Biochemist: The target is XisI protein from Cyanophyceae, possibly just one domain of it, and the binder is a nanobody.

Target sequence: MDTMMFYQNTVEKILKDYAEIPYSYGDIRQYVIVDAERTHFLLFNEGWNGKKRVHGVVTHVEIRDSKLWIHFDGTEDGITDELVTAGISKENIVLAFHPPQVRQHTGYAIA

Starting nanobody: DVQLVESGGGLVQPGGSLRLSCAASESISGIFRMAWYRQGPGEQRELVAVISLKGRTNYADSVKGRFTISRDNAKNMVYLLMSNLRPEDTAVYYCNRIRGDPWGQGTQVTVSS

Backbone model:
């Protein structure tokens, strides 16, 4: 399995695992959206909490330049530790929700 | 694949308590989430509790406040402490990683008056 396929399979697995975790209330469905090129992976919430519409992206990961770019992550534990546990080196993970000058202090890749 | 052996089930009266154990054949320190599932008569297996490597837990609404999941990575054990048991908690209980395979044989919990 090449590095690109390993990243694709790992991100998809992690997000699908997350989608299985019970959302405590409401009629809310979680699911994973992947683009045709399998470079963008989104964990998405959709449904209703009473009369309140729930609709939005929970997590957005892009595979770019042989690295995982985490553009947004609303999960409680954060997916970065999960990616590292799955065998992805910190040097191949970009915390893209931080500006570059902050990234240099995180131990993850700057770009 | 990780082999999983569930134990600690039994017959208990409503309001009673049980502690389920899950022994894994391999280290669970590399498994980010461990979970307990249950399957009642004629039902699909449902996830009831999850614990992450960081110790964060999530519970199905039906068991929240009554069940407690824990893990001991050094012993390769996962536990489910069940309190204030109700007849609707009657099921075979399984542990696994999220979307894991294979499954153990499970442990039967029966709550009856």
């Amino acid at each position: 399995m090449d590095t690109m396929m390993f990243y694709q399979n790992t991100v998809e697995k992690i997000l699908k695992d997350y989608a299985e975790i019970p959302y405590s209330y409401g009629d809310i469905r979680q699911y994973v959206i992947v683009d045709a090129e399998r470079t963008h992976f989104l964990l998405f919430n959709e449904g209703w909490n009473g009369k309140k519409r729930v609709h939005g992206v929970v997590t957005h990961v892009e595979i770019r330049d042989s690295k995982l770019w985490i553009h947004f992550d609303g999960t409680e534990d954060g997916i970065t530790d999960e990616l590292v546990t799955a065998g992805i080196s910190k040097e191949n993970i970009v915390l893209a929700f931080h500006p570059p000058q902050v990234r240099q202090h995180t131990g993850y890749a700057i770009a | 694949d990780v082999q999983l052996v569930e134990s600690g089930g039994g017959l208990v009266q409503p309001g009673g308590s049980l502690r389920l154990s899950c022994a894994a054949s391999e280290s669970i320190s590399g498994i980010f989430r461990m979970a307990w599932y249950r399957q009642g008569p004629g039902e699909q297996r449902e996830l009831v509790a999850v614990i992450s490597l960081k110790g964060r837990t999530n519970y199905a609404d039906s068991v929240k406040g009554r069940f407690t999941i824990s893990r001991d990575n050094a012993k390769n054990m996962v536990y489910l402490l069940m309190s204030n048991l109700r007849p609707e908690d009657t099921a075979v209980y399984y542990c696994n990683r999220i979307r894991g395979d294979p499954w153990g044989q499970g442990t039967q919990v029966t709550v009856s008056s």

Where is the site?

Structural biologist: It spans target helix residues K13, K16, D17, Y18, D81, E82 and T85, and loop residues E20, I21, P22, S24, E76 and D77. Numbering runs sequentially along each chain, with no antibody scheme. All structures and outcomes here are computed, and none has been tested experimentally.

Biochemist: Binder N58, in CDR2, rests against target I21. Does N58->W make the association less stable?

Structural biologist: No, it is predicted to become more stable, and this becomes the running best. W58 covers target I21 and P22 and hydrogen-bonds to the P22 backbone, although binder R33 loses I21 and framework L47 loses P22. A broad ring with a hydrogen-bond donor probably suits this nonpolar patch.

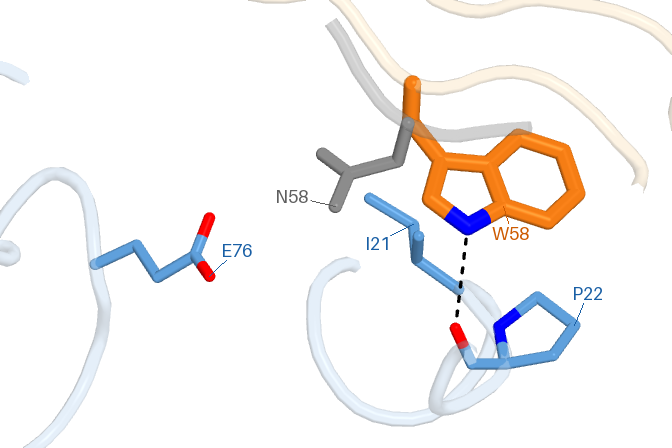
N58->W near target I21, P22 and E76, with the old side chain gray, the new one orange and target residues blue. Dashes in these pictures mark polar contacts in a single prediction; the discussion ignores those that don't recur across predictions.

Biochemist: Binder G30, in CDR1, grazes target T85. Is G30->T positive, negative or null for affinity?

Structural biologist: Null, by prediction, so the running best stands. Threonine also just brushes T85, suggesting a peripheral position.

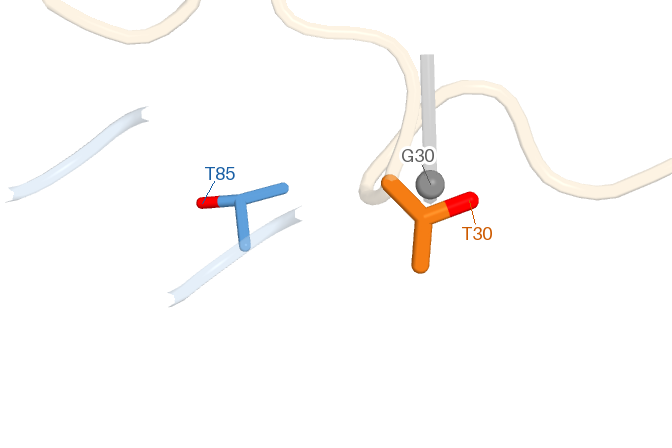
G30->T beside target T85.

Biochemist: Binder I98, in CDR3, lies against target D17 and E20. How does I98->R look for binding?

Structural biologist: Very poor: predicted binding deteriorates sharply, and we keep isoleucine. No reliable complex emerges, so contacts cannot explain it. Nearby acids evidently do not guarantee that arginine fits.

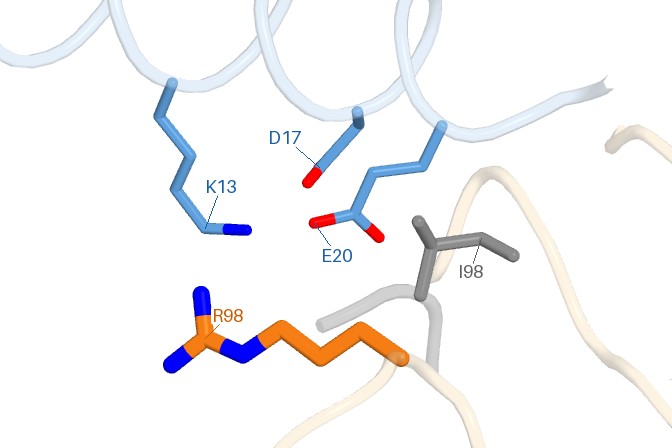
I98->R with target K13, D17 and E20.

Biochemist: Binder F32, in CDR1, sits on target D81 and E82. Does F32->K disrupt the association?

Structural biologist: Yes, severely in the prediction, so it is dropped. The binder has no dependable placement. I suspect a flexible, charged chain cannot replace the ring's flat packing surface.

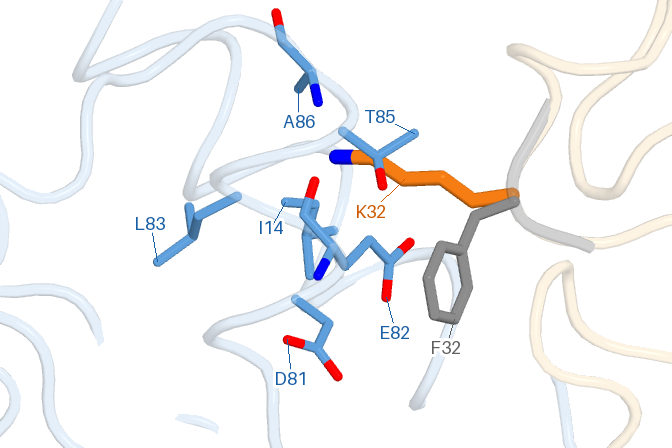
F32->K laid onto the earlier design's pose, near target D81, E82 and T85.

Biochemist: Binder R99, in CDR3, forms a salt bridge with target D17 and leans on K16 and E20. Does R99->Y make the complex less stable?

Structural biologist: Yes, far less stable as modelled, and R99 stays. There is no trustworthy pose to inspect, but tyrosine lacks the charge to pair with D17, a plausible cause.

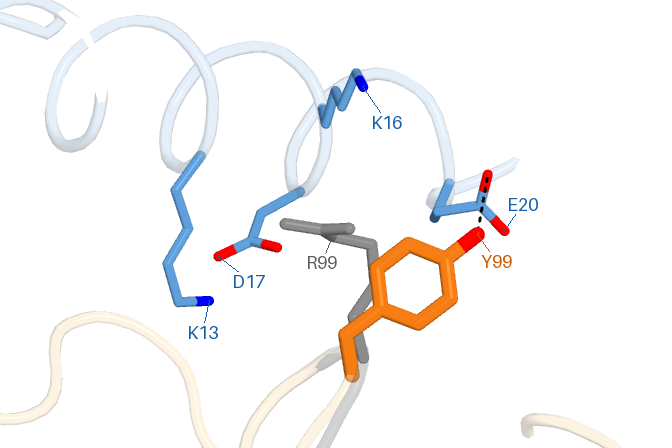
R99->Y with target K13, K16, D17 and E20.

Biochemist: Binder F32 contacts target D81 and E82, while its CDR1 neighbor R33 packs and hydrogen-bonds with target Y18 and pairs with E82. How would you rate F32->Y/R33->E for affinity?

Structural biologist: Strongly negative, by prediction, and neither is kept. The docking becomes uncertain. Glutamate could repel E82, but I cannot separate its effect from the tyrosine's.

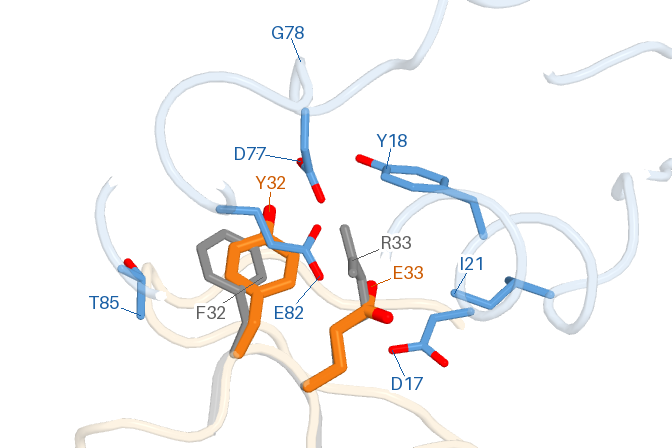
F32->Y/R33->E laid onto the earlier design's pose, near target Y18, D77, E82 and T85.

Biochemist: How does F32->H/R56->K look? Binder F32 lies on target D81 and E82, and R56, in CDR2, has a salt bridge to target D77.

Structural biologist: Poor; predicted binding weakens, and the running best holds. H32 touches E82 and T85 but not D81, while K56 pairs with target E76 instead of D77. Either change could be responsible.

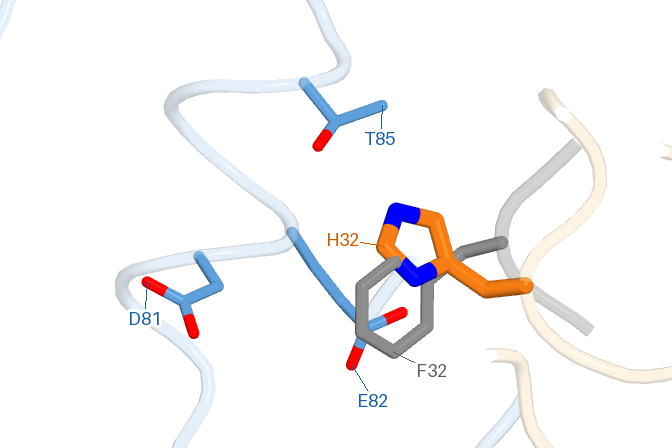
F32->H with target D81, E82 and T85.

Biochemist: Does R99->K disrupt association, given binder R99's contacts with target K16, D17 and E20?

Structural biologist: Yes, it is predicted to weaken, so we retain arginine. K99 keeps only E20, losing K16 and the D17 salt bridge, although binder F32 gains target D77. Charge alone seems insufficient; arginine's reach and broad guanidinium group probably matter.

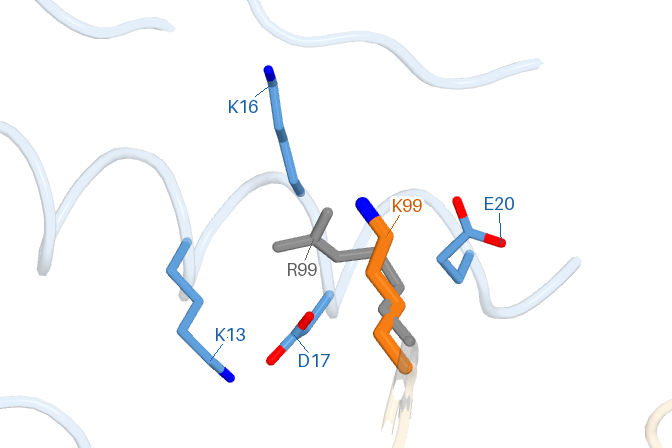
R99->K with target K13, K16, D17 and E20.

Biochemist: Binder G30 skims target T85, and R56 is paired with target D77. Does G30->T/R56->N destabilize the complex?

Structural biologist: No, predicted stability rises, and both substitutions enter the running best. N56 nestles against target E76 and D77 and hydrogen-bonds to D77, which binder F32 now touches too. T30 still only grazes T85 and made no difference alone, so N56 is the likelier contributor. A short polar side chain may fit this loop better.

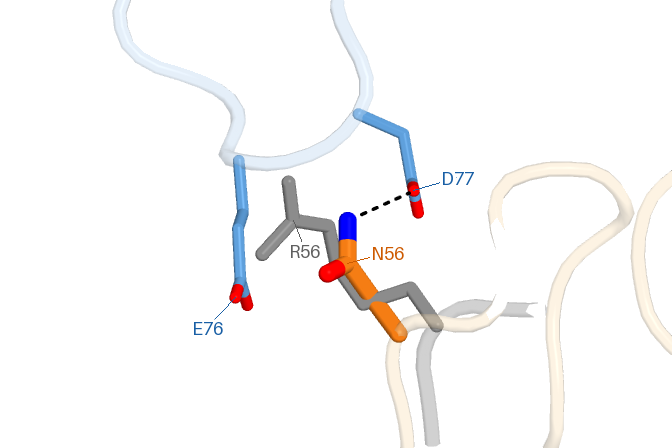
R56->N with target E76 and D77.

Biochemist: In this background binder R99 hydrogen-bonds to the target K13 backbone, besides pairing with D17 and touching K16 and E20. How does R99->Y rate for affinity here?

Structural biologist: Heavily negative in the prediction, and it is discarded. Y99 lies against K16 and E20 and hydrogen-bonds to E20, but loses D17 and K13. Both tyrosine and lysine give up the D17 salt bridge, which suggests that it matters.

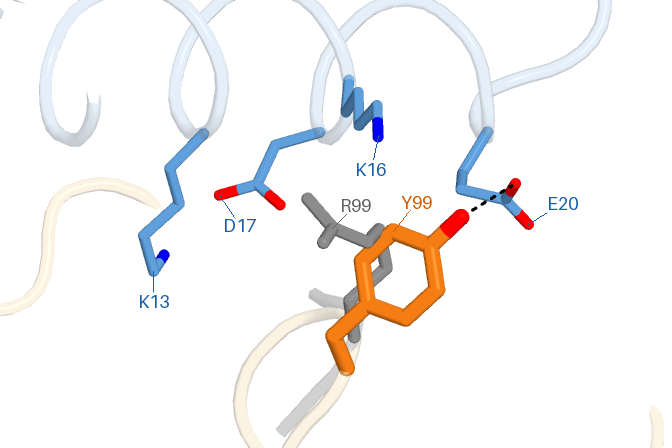
R99->Y with target K13, K16, D17 and E20.

Biochemist: Binder R33 now rests on target Y18 and forms salt bridges with D77 and E82. How does R33->M look?

Structural biologist: Very poor; modelled binding falls steeply, so R33 remains. The binder shifts, placing M33 against target D17, Y18 and I21. Binder F32 leaves target D77 and T85 for I14, and binder S52 moves its hydrogen bond from D77 to E82. Arginine's salt bridges probably help fix the orientation.

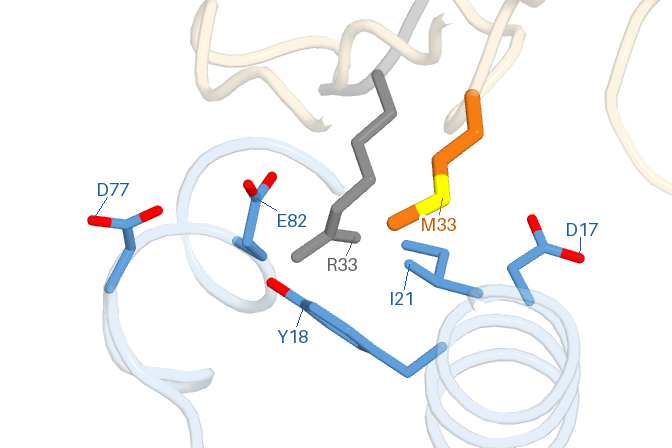
R33->M with target D17, Y18, I21, D77 and E82.

Biochemist: Binder F32 covers target D77, D81, E82 and T85, and N56 touches E76 and hydrogen-bonds to D77. Does F32->M/N56->L disrupt association?

Structural biologist: Yes, badly as predicted, and neither is retained. M32 keeps only E82, and L56 only E76. Reduced packing and the missing hydrogen bond may both contribute.

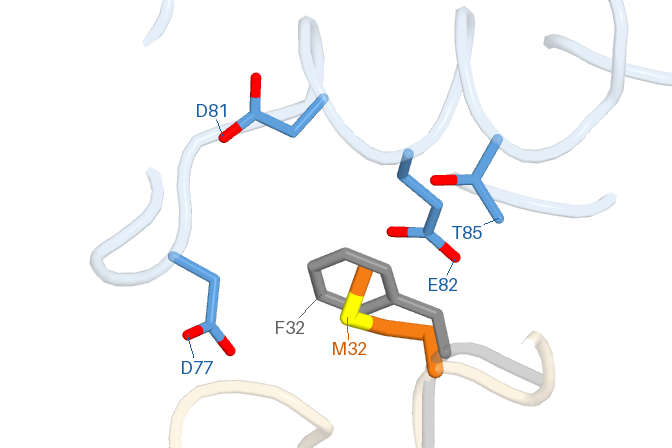
F32->M with target D77, D81, E82 and T85.

Biochemist: With binder F32 on that same patch and I98 against target D17 and E20, does F32->L/I98->Y make the association less stable?

Structural biologist: Yes, the predicted loss is large, leaving the running best unchanged. Without a credible pose or either substitution on its own, I cannot assign a cause.

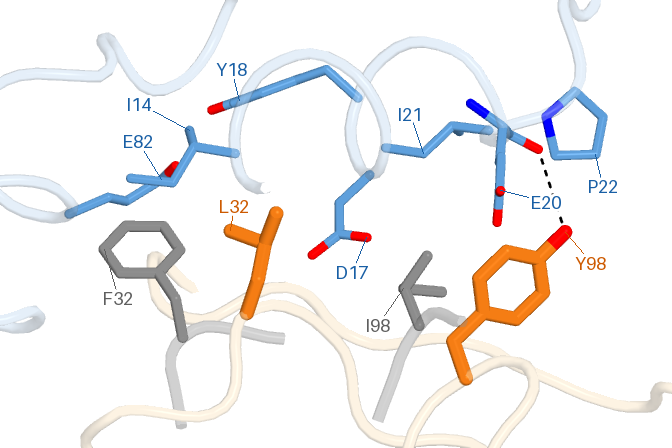
F32->L/I98->Y with target I14, D17, Y18, E20, I21, P22 and E82.

Biochemist: Rate I98->W for affinity, again replacing the binder isoleucine that meets target D17 and E20.

Structural biologist: Negative, by prediction, so I98 stays. W98 keeps both contacts, adds target I21 and hydrogen-bonds to the D17 backbone. However, binder R33 trades target Y18 for I21, and R99 loses target K16. The bulk may disturb its neighbors, which would fit arginine faring badly here too.

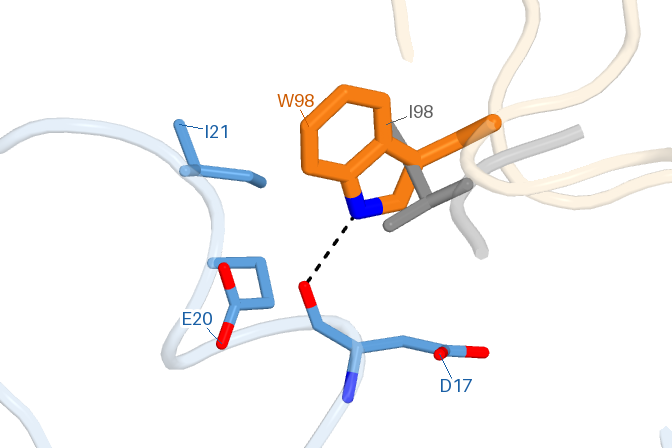
I98->W with target D17, E20 and I21.

Biochemist: How does F32->W look, with binder F32 spread across target D77, D81, E82 and T85?

Structural biologist: Promising: predicted binding improves, and this is the new running best. W32 preserves that packing and adds a hydrogen bond to D77, although binder R33 loses its D77 salt bridge and N56 its packing there. The indole probably works by offering a broad face and a donor together.

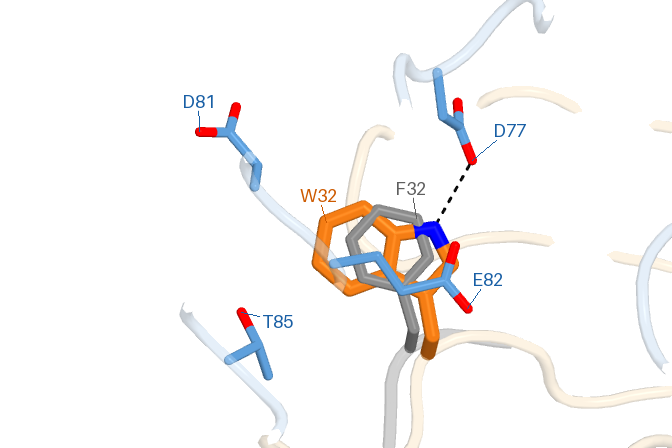
F32->W with target D77, D81, E82 and T85.

Biochemist: Binder L53, in CDR2, brushes target T85, and R97, in CDR3, has no consistent target contact. Does L53->P/R97->M disrupt association?

Structural biologist: Yes, it is predicted to weaken, and both are set aside. P53 grazes target D77 and M97 grazes K13. Binder W32 loses D81 and D77, hydrogen bond included, and meets target K13 and I14, while binder I31 reaches target A86. Either original residue might be supporting the loops indirectly.

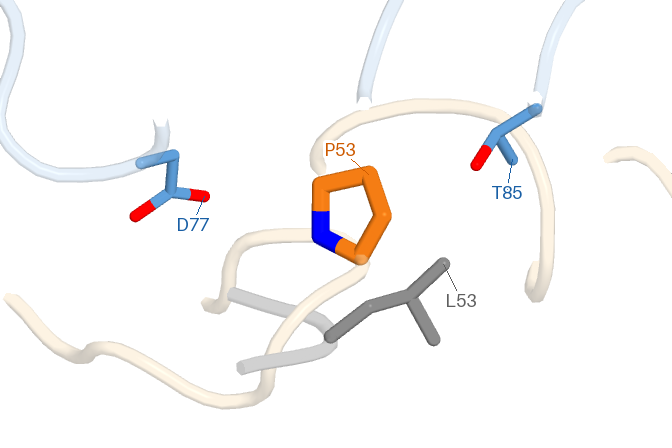
L53->P with target D77 and T85.

Biochemist: Binder R33 packs and hydrogen-bonds with target Y18 and pairs with E82. Does R33->V make the complex less stable?

Structural biologist: Yes, much less so in the prediction, and it is dropped. No convincing pose results. Short, nonpolar valine can supply neither the hydrogen bond nor the salt bridge, which is the likely trouble.

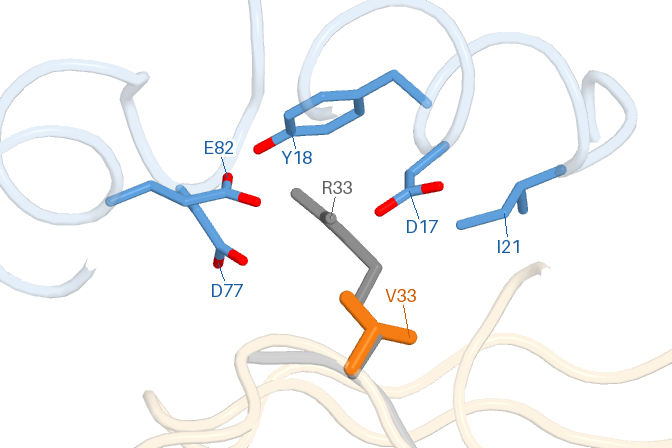
R33->V laid onto the earlier design's pose, near target Y18, D77 and E82.

Biochemist: Binder R33 holds target Y18 and E82, and W58 covers I21 and P22 with a hydrogen bond to the P22 backbone. What is your affinity rating for R33->F/W58->F?

Structural biologist: Strongly negative as computed, so neither carries forward. F33 touches Y18 and I21, and F58 keeps I21 and P22, but their predecessors' hydrogen bonds and salt bridge disappear. Binder V50 also loses I21. Packing alone seems inadequate, though I cannot divide the loss between them.

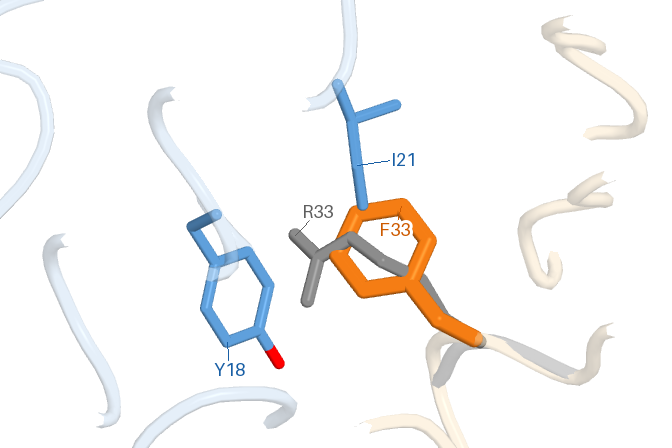
R33->F with target Y18 and I21, the old binder laid onto the new pose.

Biochemist: Binder T30 only skims target T85. How does T30->Q look?

Structural biologist: Unremarkable, with predicted binding about the same, so T30 stays. Glutamine makes the same glancing contact, again suggesting a tolerant position.

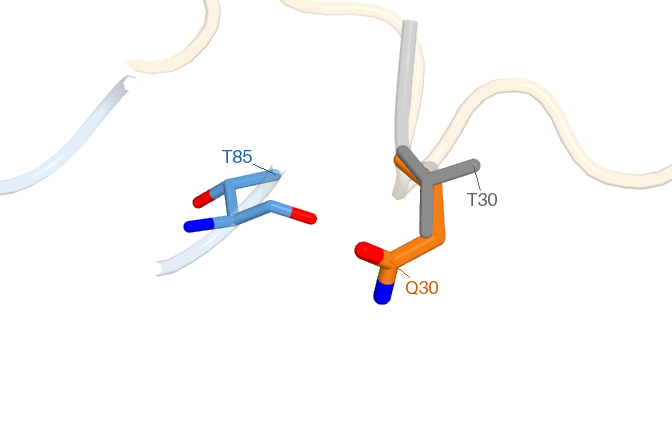
T30->Q beside target T85.

Biochemist: Which design is best overall?

Structural biologist: The one carrying G30->T/F32->W/R56->N/N58->W. Its interface is confidently modelled, and it is predicted to bind far better than the starting nanobody.

Final sequence: DVQLVESGGGLVQPGGSLRLSCAASESISTIWRMAWYRQGPGEQRELVAVISLKGNTWYADSVKGRFTISRDNAKNMVYLLMSNLRPEDTAVYYCNRIRGDPWGQGTQVTVSS

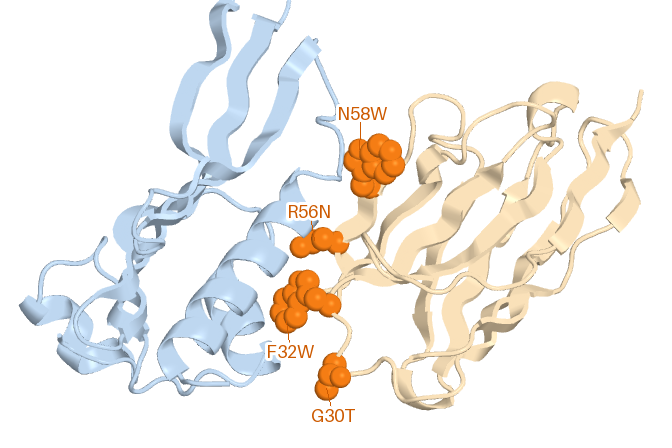
The whole final complex, with the target pale blue, the binder pale orange and side chains that differ from the start as orange spheres.

Biochemist: What does this target want from a binder?

Structural biologist: The predictions favor rings that both pack and donate a hydrogen bond: binder W32 over target D77, D81, E82 and T85, and W58 over I21 and P22. They favor arginine at binder 33, facing target Y18 and E82, and at 99, pairing with target D17. Compact side chains seem to suit binder 98, with isoleucine against target D17 and E20, and 56, with asparagine bonding to target D77. Binder V50 on target I21, S52 on D77 and K54 on D77 and D81 complete the interface, though none of these is varied. Position 30 appears permissive.

They argue against replacing R33 or R99, giving up the large ring at 32, enlarging 98, or changing L53 and R97 together. Although the site is acidic, extra positive charge at 32 or 98 is predicted to weaken binding sharply, so shape and well-placed hydrogen bonds appear to matter alongside charge.